Q: The target is a putative transcriptional regulator from Hyella patelloides: MTRKFMNKRKELGLTQRQVAEAVGVTVQTVSNWETGLYNPKLTLEQVDKLCQVLQSDIKEVKEMFVS

The starting binder is a nanobody, numbered sequentially along its chain: DVQLVESGGGLVQAGGSLRVSCAASGRTFDKYNMGWFRQAPGKEREFVAAIMKVADITYYADSVKGRFTISRDSAKNTVYLQMNSLKPEDTAVYYCAAVNPYKGGRPYKPSNWAYWGQGTQVTVSS

Co-folded model of the target and the binder:
């Protein structure tokens, strides 16, 4: 599931810290998304920032977290 | 429609500095990812630098890291490329580019950018 998200982050040359800071979450939270431990539980504003940092629309971002 | 106009190009000696600017019509710059590309004669257009709308995340081509700095001034609807320690290999037409931040992608690919300026010539003499 979260392997697509990790692949996209790496493809864009982003660190976990860059994603965390853009979205307003901790680096550990981003790490937990990548290992599959947790699904994102975000405010609408945070979802918007996640889409922007991943340079993707909401449909594409949703697919990055589908199990 | 987005219109991008580059300026600030010119002739500079190797080791010198130059700043090029890209102005947008309307209020484009604070809503778009912005980038700079360059094209030397007989070569393909290549990525130079980009600045994302989100958190002003920046990207640089390896060939310019440490020498060039991209920045934006939202009040002036302008993105800048400060070029230091210029080399003859930096000679090119420099193009400003913009793309919707939700539709971008890998910044180094020209096909991931939707709007382009006309370019400004930078010539670095030895």
């Amino acid at each position: 599931m979260t392997r697509k998200f990790m692949n996209k982050r790496k493809e864009l040359g982003l660190t976990q810290r860059q994603v965390a800071e853009a979205v307003g979450v901790t680096v550990q939270t981003v790490s937990n998304w990548e290992t599959g431990l947790y699904n994102p539980k975000l405010t609408l504003e945070q979802v918007d920032k996640l889409c922007q940092v991943l340079q993707s629309d909401i449909k594409e971002v949703k697919e990055m977290f589908v199990s | 429609d987005v219109q991008l106009v580059e300026s600030g190009g010119g002739l500079v000696q190797a080791g010198g500095s130059l700043r090029v600017s890209c102005a947008a019509s309307g209020r484009t710059f604070d809503k778009y990812n912005m980038g700079w590309f360059r094209q030397a004669p007989g070569k393909e257009r290549e990525f130079v630098a980009a600045i994302m709308k989100v958190a002003d995340i920046t990207y640089y081509a390896d060939s310019v890291k440490g020498r060039f700095t991209i920045s934006r001034d939202s009040a002036k609807n302008t993105v800048y490329l400060q070029m230091n320690s210029l080399k003859p290999e930096d000679t090119a037409v420099y193009y400003c580019a913009a793309v919707n931040p939700y539709k971008g992608g890998r910044p180094y690919k020209p096909s991931n950018w939707a709007y382009w300026g006309q370019g400004t010539q930078v010539t670095v003499s030895s």

A: All structures and outcomes here are computed rather than measured, with each effect judged by comparing predicted interfaces.

Q: What happens to affinity for the target when D30S is introduced into the binder?

A: Predicted affinity holds about steady, so the starting design remains the current lead. Position 30 lies in CDR1, where neither aspartate nor serine makes lasting contact with the target.

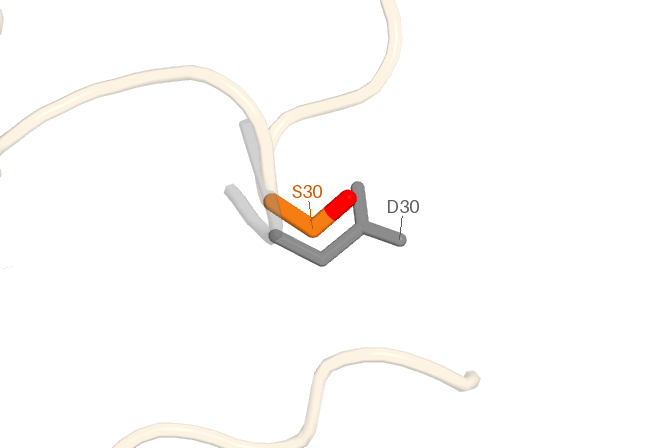
D30S, with the old side chain gray and the new one orange; target residues, otherwise blue, are too distant to appear. Dashes in these pictures mark polar contacts in a single prediction; the discussion ignores those that don't recur across predictions.

Q: Does Y102N make the binder stick better?

A: No, it is predicted to make binding far worse. In CDR3, Tyr102 hydrogen-bonds to target Asp48 and Gln52 and rests against both, as well as Cys51. Asparagine probably lacks the reach and surface to replace it, and the variant has no reliable placement on the target.

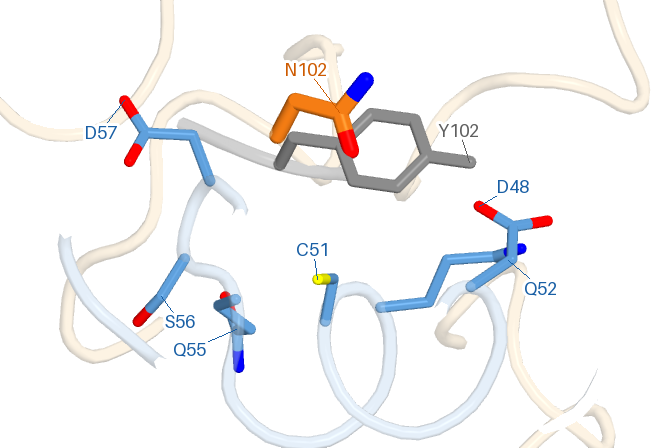
Y102N, overlaid on the earlier pose, with target Asp48, Cys51 and Gln52.

Q: How does the V54Y variant bind compared with the current lead?

A: It is modelled to bind much more weakly. Val54, in CDR2, nestles against target Ala22, Gln52 and Val53. Tyrosine may be too bulky for that space, though its own contacts are uncertain.

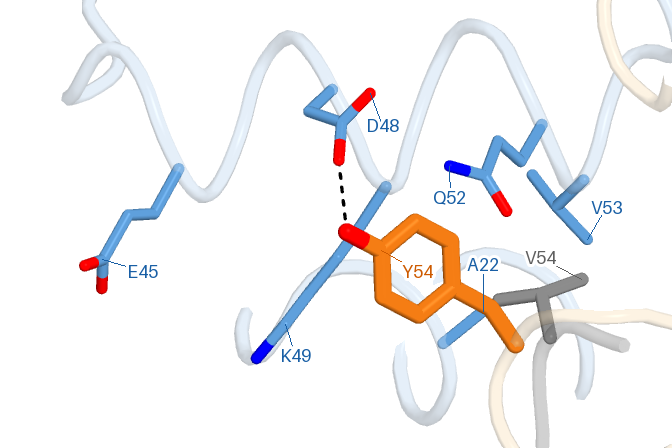
V54Y among target Ala22, Lys49, Gln52 and Val53.

Q: What would you expect from P101L?

A: Expect stronger binding, and this variant becomes the current lead. Pro101 in CDR3 only grazes target Cys51, Gln52, Gln55 and Ser56, whereas leucine settles against Gln52. Binder Arg106 also gains a hydrogen bond to the backbone of target Glu11. These gains apparently outweigh the losses: binder Lys53 and Tyr102 stop hydrogen-bonding to target Gln52, and Tyr102 no longer packs against target Asp48.

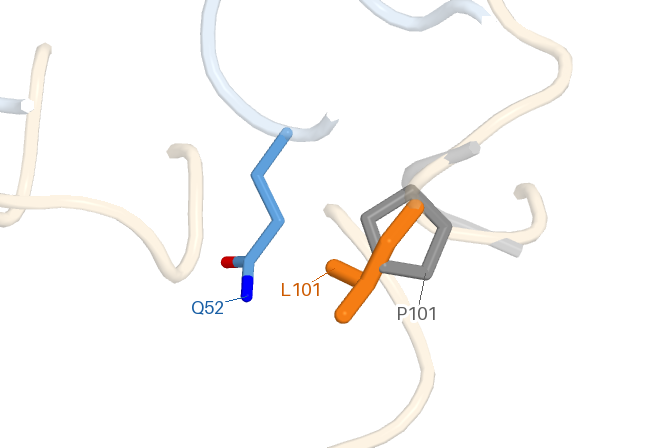
P101L beside target Gln52.

Q: What happens to affinity when Y102R is added?

A: Predicted affinity falls sharply. Arginine replaces the hydrogen bond to target Asp48 with a salt bridge and lies against Cys51 and Ser56, but gives up the packing on Gln52. Binder Arg106 also loses its hydrogen bond to the target backbone. Pairing charges seems a poor substitute for the fit of tyrosine.

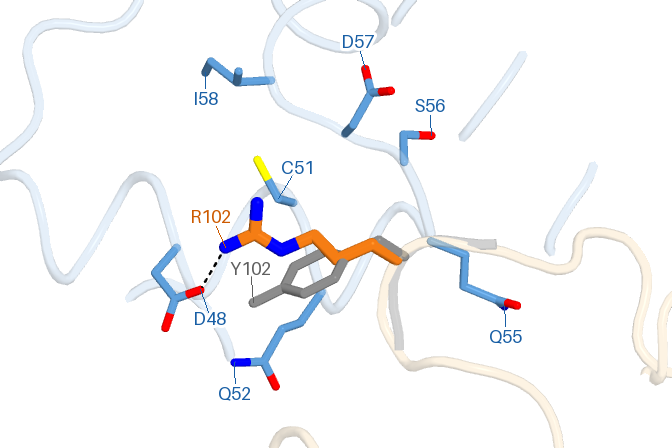
Y102R with target Asp48, Cys51, Gln52 and Ser56.

Q: Does L101Y improve binding?

A: No, computed binding is far worse. Leu101 leans on target Gln52, while the tyrosine variant finds no dependable docking position. A large, rigid ring may not fit where leucine does.

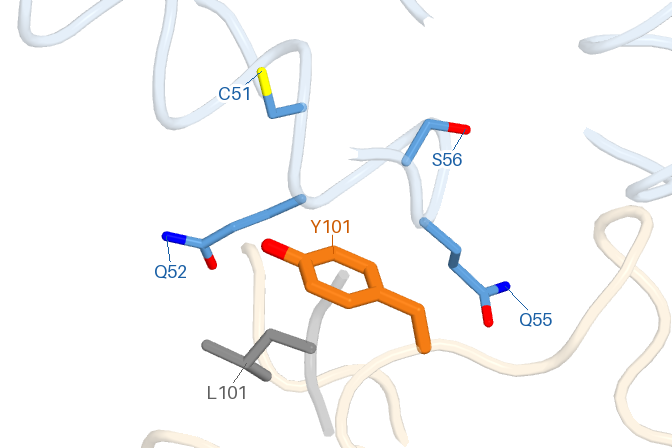
L101Y, overlaid on the earlier pose, with target Cys51, Gln52, Gln55 and Ser56.

Q: How does I57T compare with the current lead?

A: It is predicted to bind much more weakly. Ile57 in CDR2 touches target Leu14 and Gln18. With threonine the complex is uncertain, perhaps because a shorter, polar side chain covers the hydrophobic Leu14 poorly.

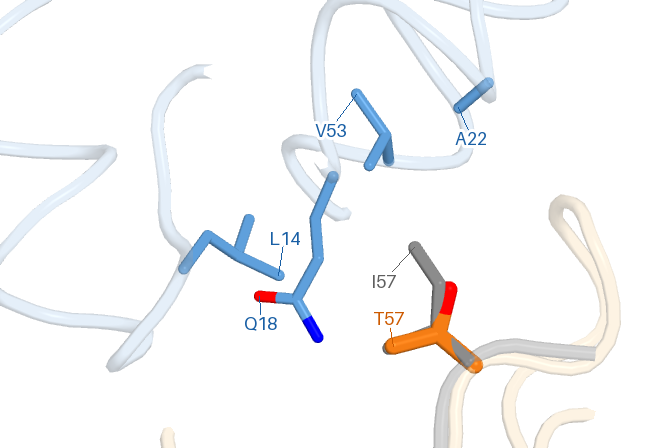
I57T, overlaid on the earlier pose, with target Leu14 and Gln18.

Q: What would you expect if Y102F were applied?

A: Expect much weaker binding. Tyr102 packs against target Cys51 and Gln52 and hydrogen-bonds to Asp48. Phenylalanine lacks only the hydroxyl, yet yields no convincing binding arrangement, which suggests that this hydrogen bond matters.

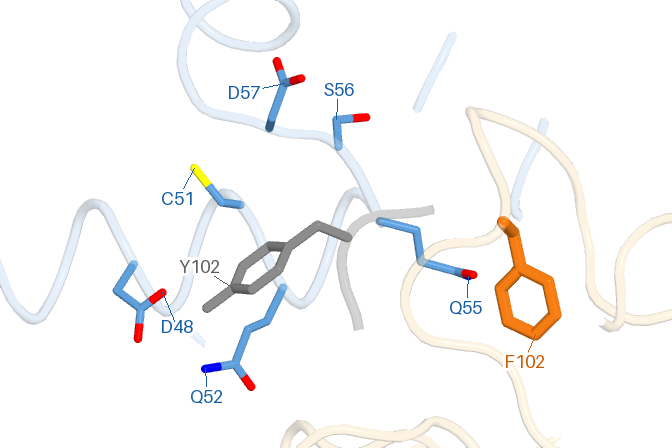
Y102F, overlaid on the earlier pose, with target Asp48, Cys51 and Gln52.

Q: What does V54T do to affinity?

A: Modelled affinity falls steeply. In the current lead, Val54 contacts target Ala22, Lys49, Gln52 and Val53. Threonine has nearly the same shape, but the variant cannot be placed with confidence. The likely cost is putting a hydroxyl against a largely nonpolar patch.

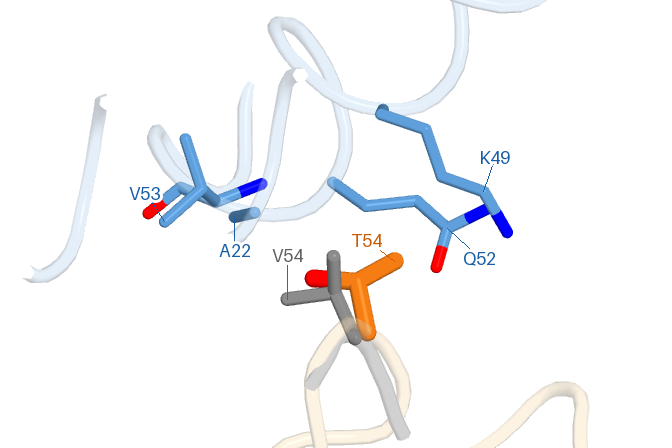
V54T, overlaid on the earlier pose, with target Ala22, Lys49, Gln52 and Val53.

Q: Does I57Q help the binder stick?

A: No, predicted binding is far worse. Isoleucine's contacts with target Leu14 and Gln18 give way to an ill-defined complex. Glutamine is longer than threonine and fares badly too, so nonpolar character is probably what this position needs.

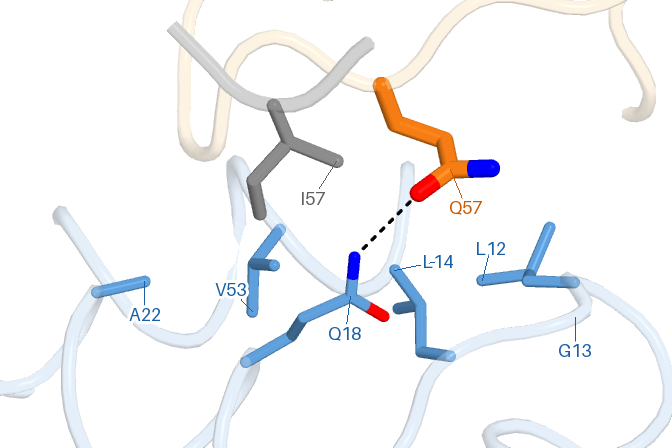
I57Q near target Leu14, Gln18, Ala22 and Val53.

Q: How does the R106T variant bind compared with the current lead?

A: It is predicted to bind more tightly and becomes the current lead, keeping P101L. Arg106 in CDR3 rests on target Glu11 and hydrogen-bonds to its backbone, while threonine retains only the packing. The contacts alone do not explain the gain, although a short side chain may cost less to hold still.

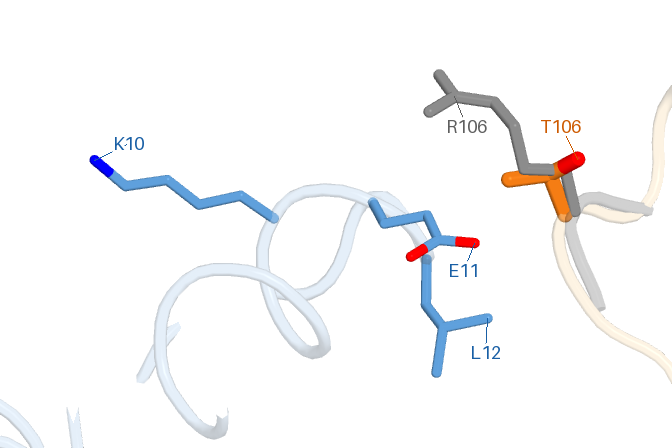
R106T beside target Lys10, Glu11 and Leu12.

Q: What would you expect from Y102D?

A: Expect much weaker binding. Tyr102 now hydrogen-bonds to target Asp48, packs against Cys51, Gln52 and Ser56, and makes a backbone-to-backbone hydrogen bond with Ser56. Aspartate removes the ring and may be repelled by Asp48, and no trustworthy pose emerges.

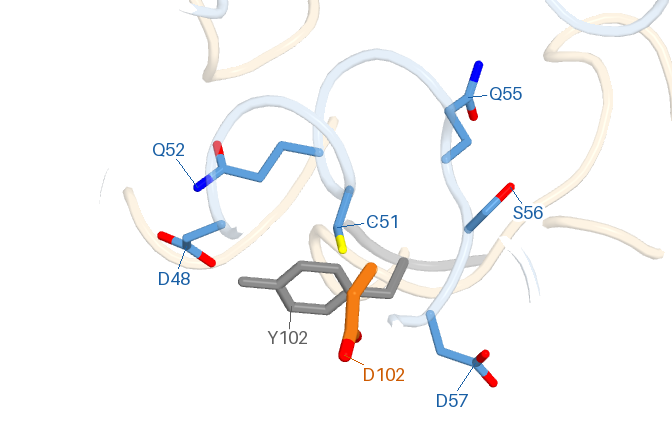
Y102D with target Asp48, Cys51, Gln52 and Ser56.

Q: What happens to affinity with Y102L?

A: Computed affinity drops a long way. Leucine cannot reproduce tyrosine's hydrogen bond to target Asp48 or its flat surface against Cys51 and Gln52, and the binder's position becomes uncertain. Hydrophobicity alone appears insufficient here.

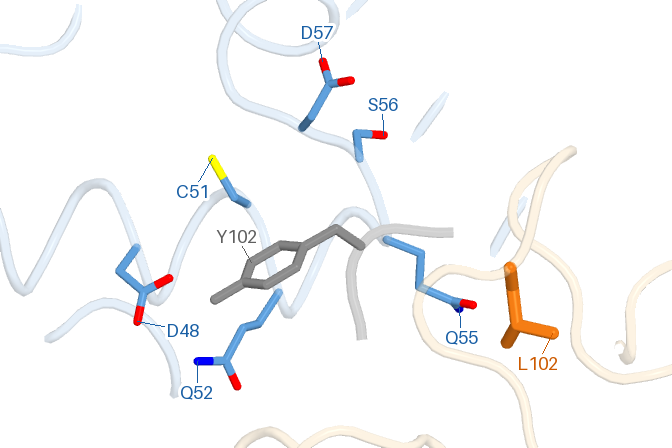
Y102L, overlaid on the earlier pose, with target Asp48, Cys51 and Gln52.

Q: Does G105S make the binder stick better?

A: No, it is modelled to make binding far worse. Gly105 in CDR3 hydrogen-bonds through its backbone to target Gln55, and the serine variant has no clear docking position. The loop may need a backbone shape that favors glycine, or there may be no room for a side chain.

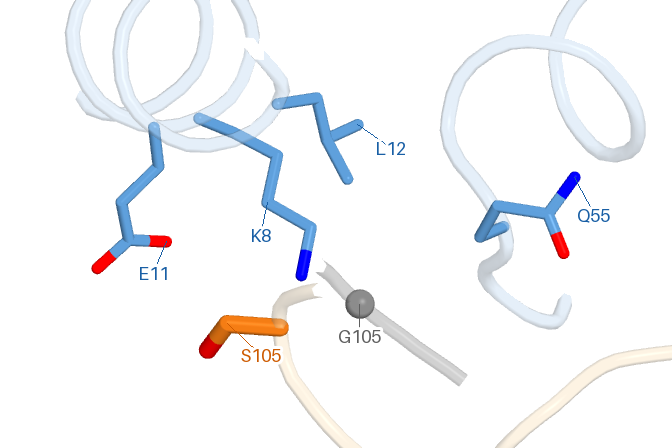
G105S near target Lys8, Glu11, Leu12 and Gln55.

Q: How does G104Y compare with the current lead?

A: It is predicted to bind much more weakly. Gly104 in CDR3 just brushes target Gln55, whereas tyrosine spreads over Cys51, Gln52, Gln55, Ser56 and Asp57. The binder shifts, however. Although CDR2 picks up some new contacts, its Met52 leaves target Val53 and its Ile57 leaves target Leu14. The added local packing seems to come at the expense of the overall fit.

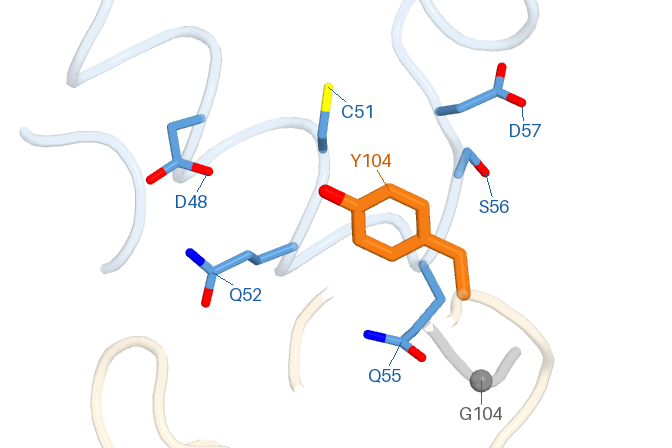
G104Y, with the old binder overlaid on the new pose, beside target Cys51, Gln52, Gln55, Ser56 and Asp57.

Q: What would you expect if L101N were applied?

A: Expect far weaker binding. Leucine packs against target Gln52, while the asparagine variant gives no reliable complex. The two are similar in size, so leucine's nonpolar surface is probably what counts.

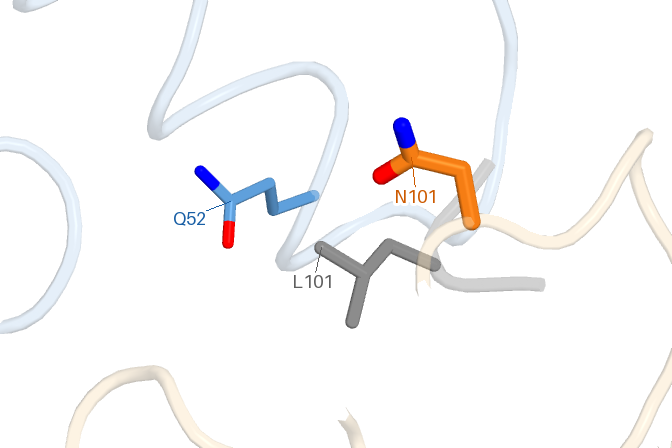
L101N beside target Gln52.

Q: What happens to affinity when Y102N is introduced into the current lead?

A: Predicted affinity falls sharply, as it does in the starting design. Here asparagine keeps the contact with target Cys51 and the backbone hydrogen bond with Ser56, but loses the bond to Asp48 and the packing against Gln52 and Ser56. Binder Met52 also comes away from target Val53 and Gln55. Keeping the backbone bond apparently cannot make up for the missing tyrosine side chain.

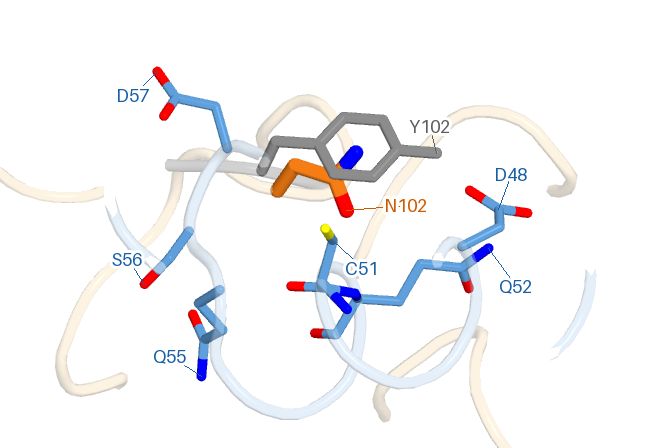
Y102N with target Asp48, Cys51, Gln52 and Ser56.

Q: Does Y102F improve binding with Thr106 in place?

A: No, computed binding is again far worse, with no dependable pose. The same result in both backgrounds supports the inference that Tyr102 needs its hydroxyl to engage target Asp48.

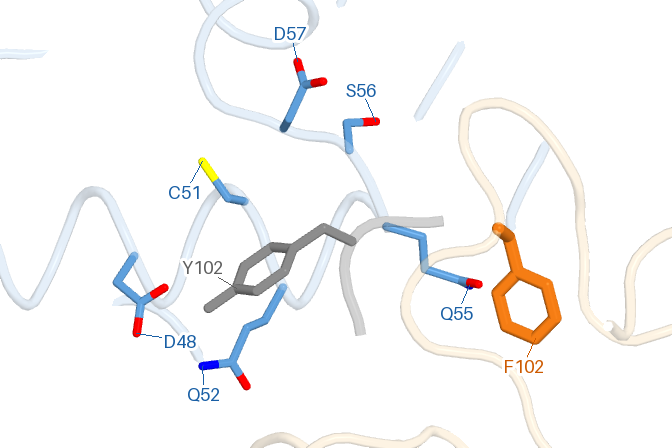
Y102F, overlaid on the earlier pose, with target Asp48, Cys51, Gln52 and Ser56.

Q: Which design is best overall?

A: The variant carrying P101L and R106T, which has a confidently modelled interface and is predicted to bind far better than the start. Its sequence is: DVQLVESGGGLVQAGGSLRVSCAASGRTFDKYNMGWFRQAPGKEREFVAAIMKVADITYYADSVKGRFTISRDSAKNTVYLQMNSLKPEDTAVYYCAAVNLYKGGTPYKPSNWAYWGQGTQVTVSS

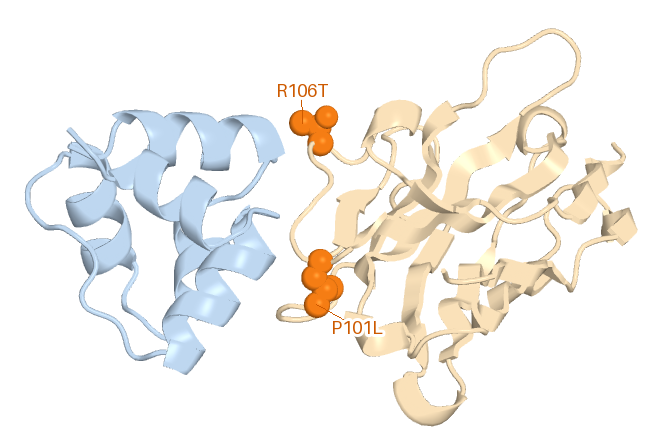
The final complex, with the target pale blue, the binder pale orange and the side chains changed by P101L and R106T as orange spheres.

Q: What does this target want from a binder?

A: The predictions favor an interface carried by CDR2 and CDR3. In CDR2, they favor compact, nonpolar side chains: Val54 against target Ala22, Gln52 and Val53, and Ile57 against target Leu14. Binder Met52 and Ala55 add packing, and Tyr59 hydrogen-bonds to the backbone of target Leu12, though no variant tests those positions.

In CDR3, they favor tyrosine at 102, whose ring lies along target Cys51, Gln52 and Ser56 while its hydroxyl reaches Asp48. Leucine at 101 against target Gln52 is preferred to proline, and threonine at 106 against target Glu11 is preferred to arginine. Glycine is favored at 104 and 105, next to target Gln55.

They argue against polar replacements at binder positions 54, 57 and 101, bulky rings at 54, 101 and 104, and any swap of Tyr102 that keeps only part of its chemistry, even one that gains a salt bridge.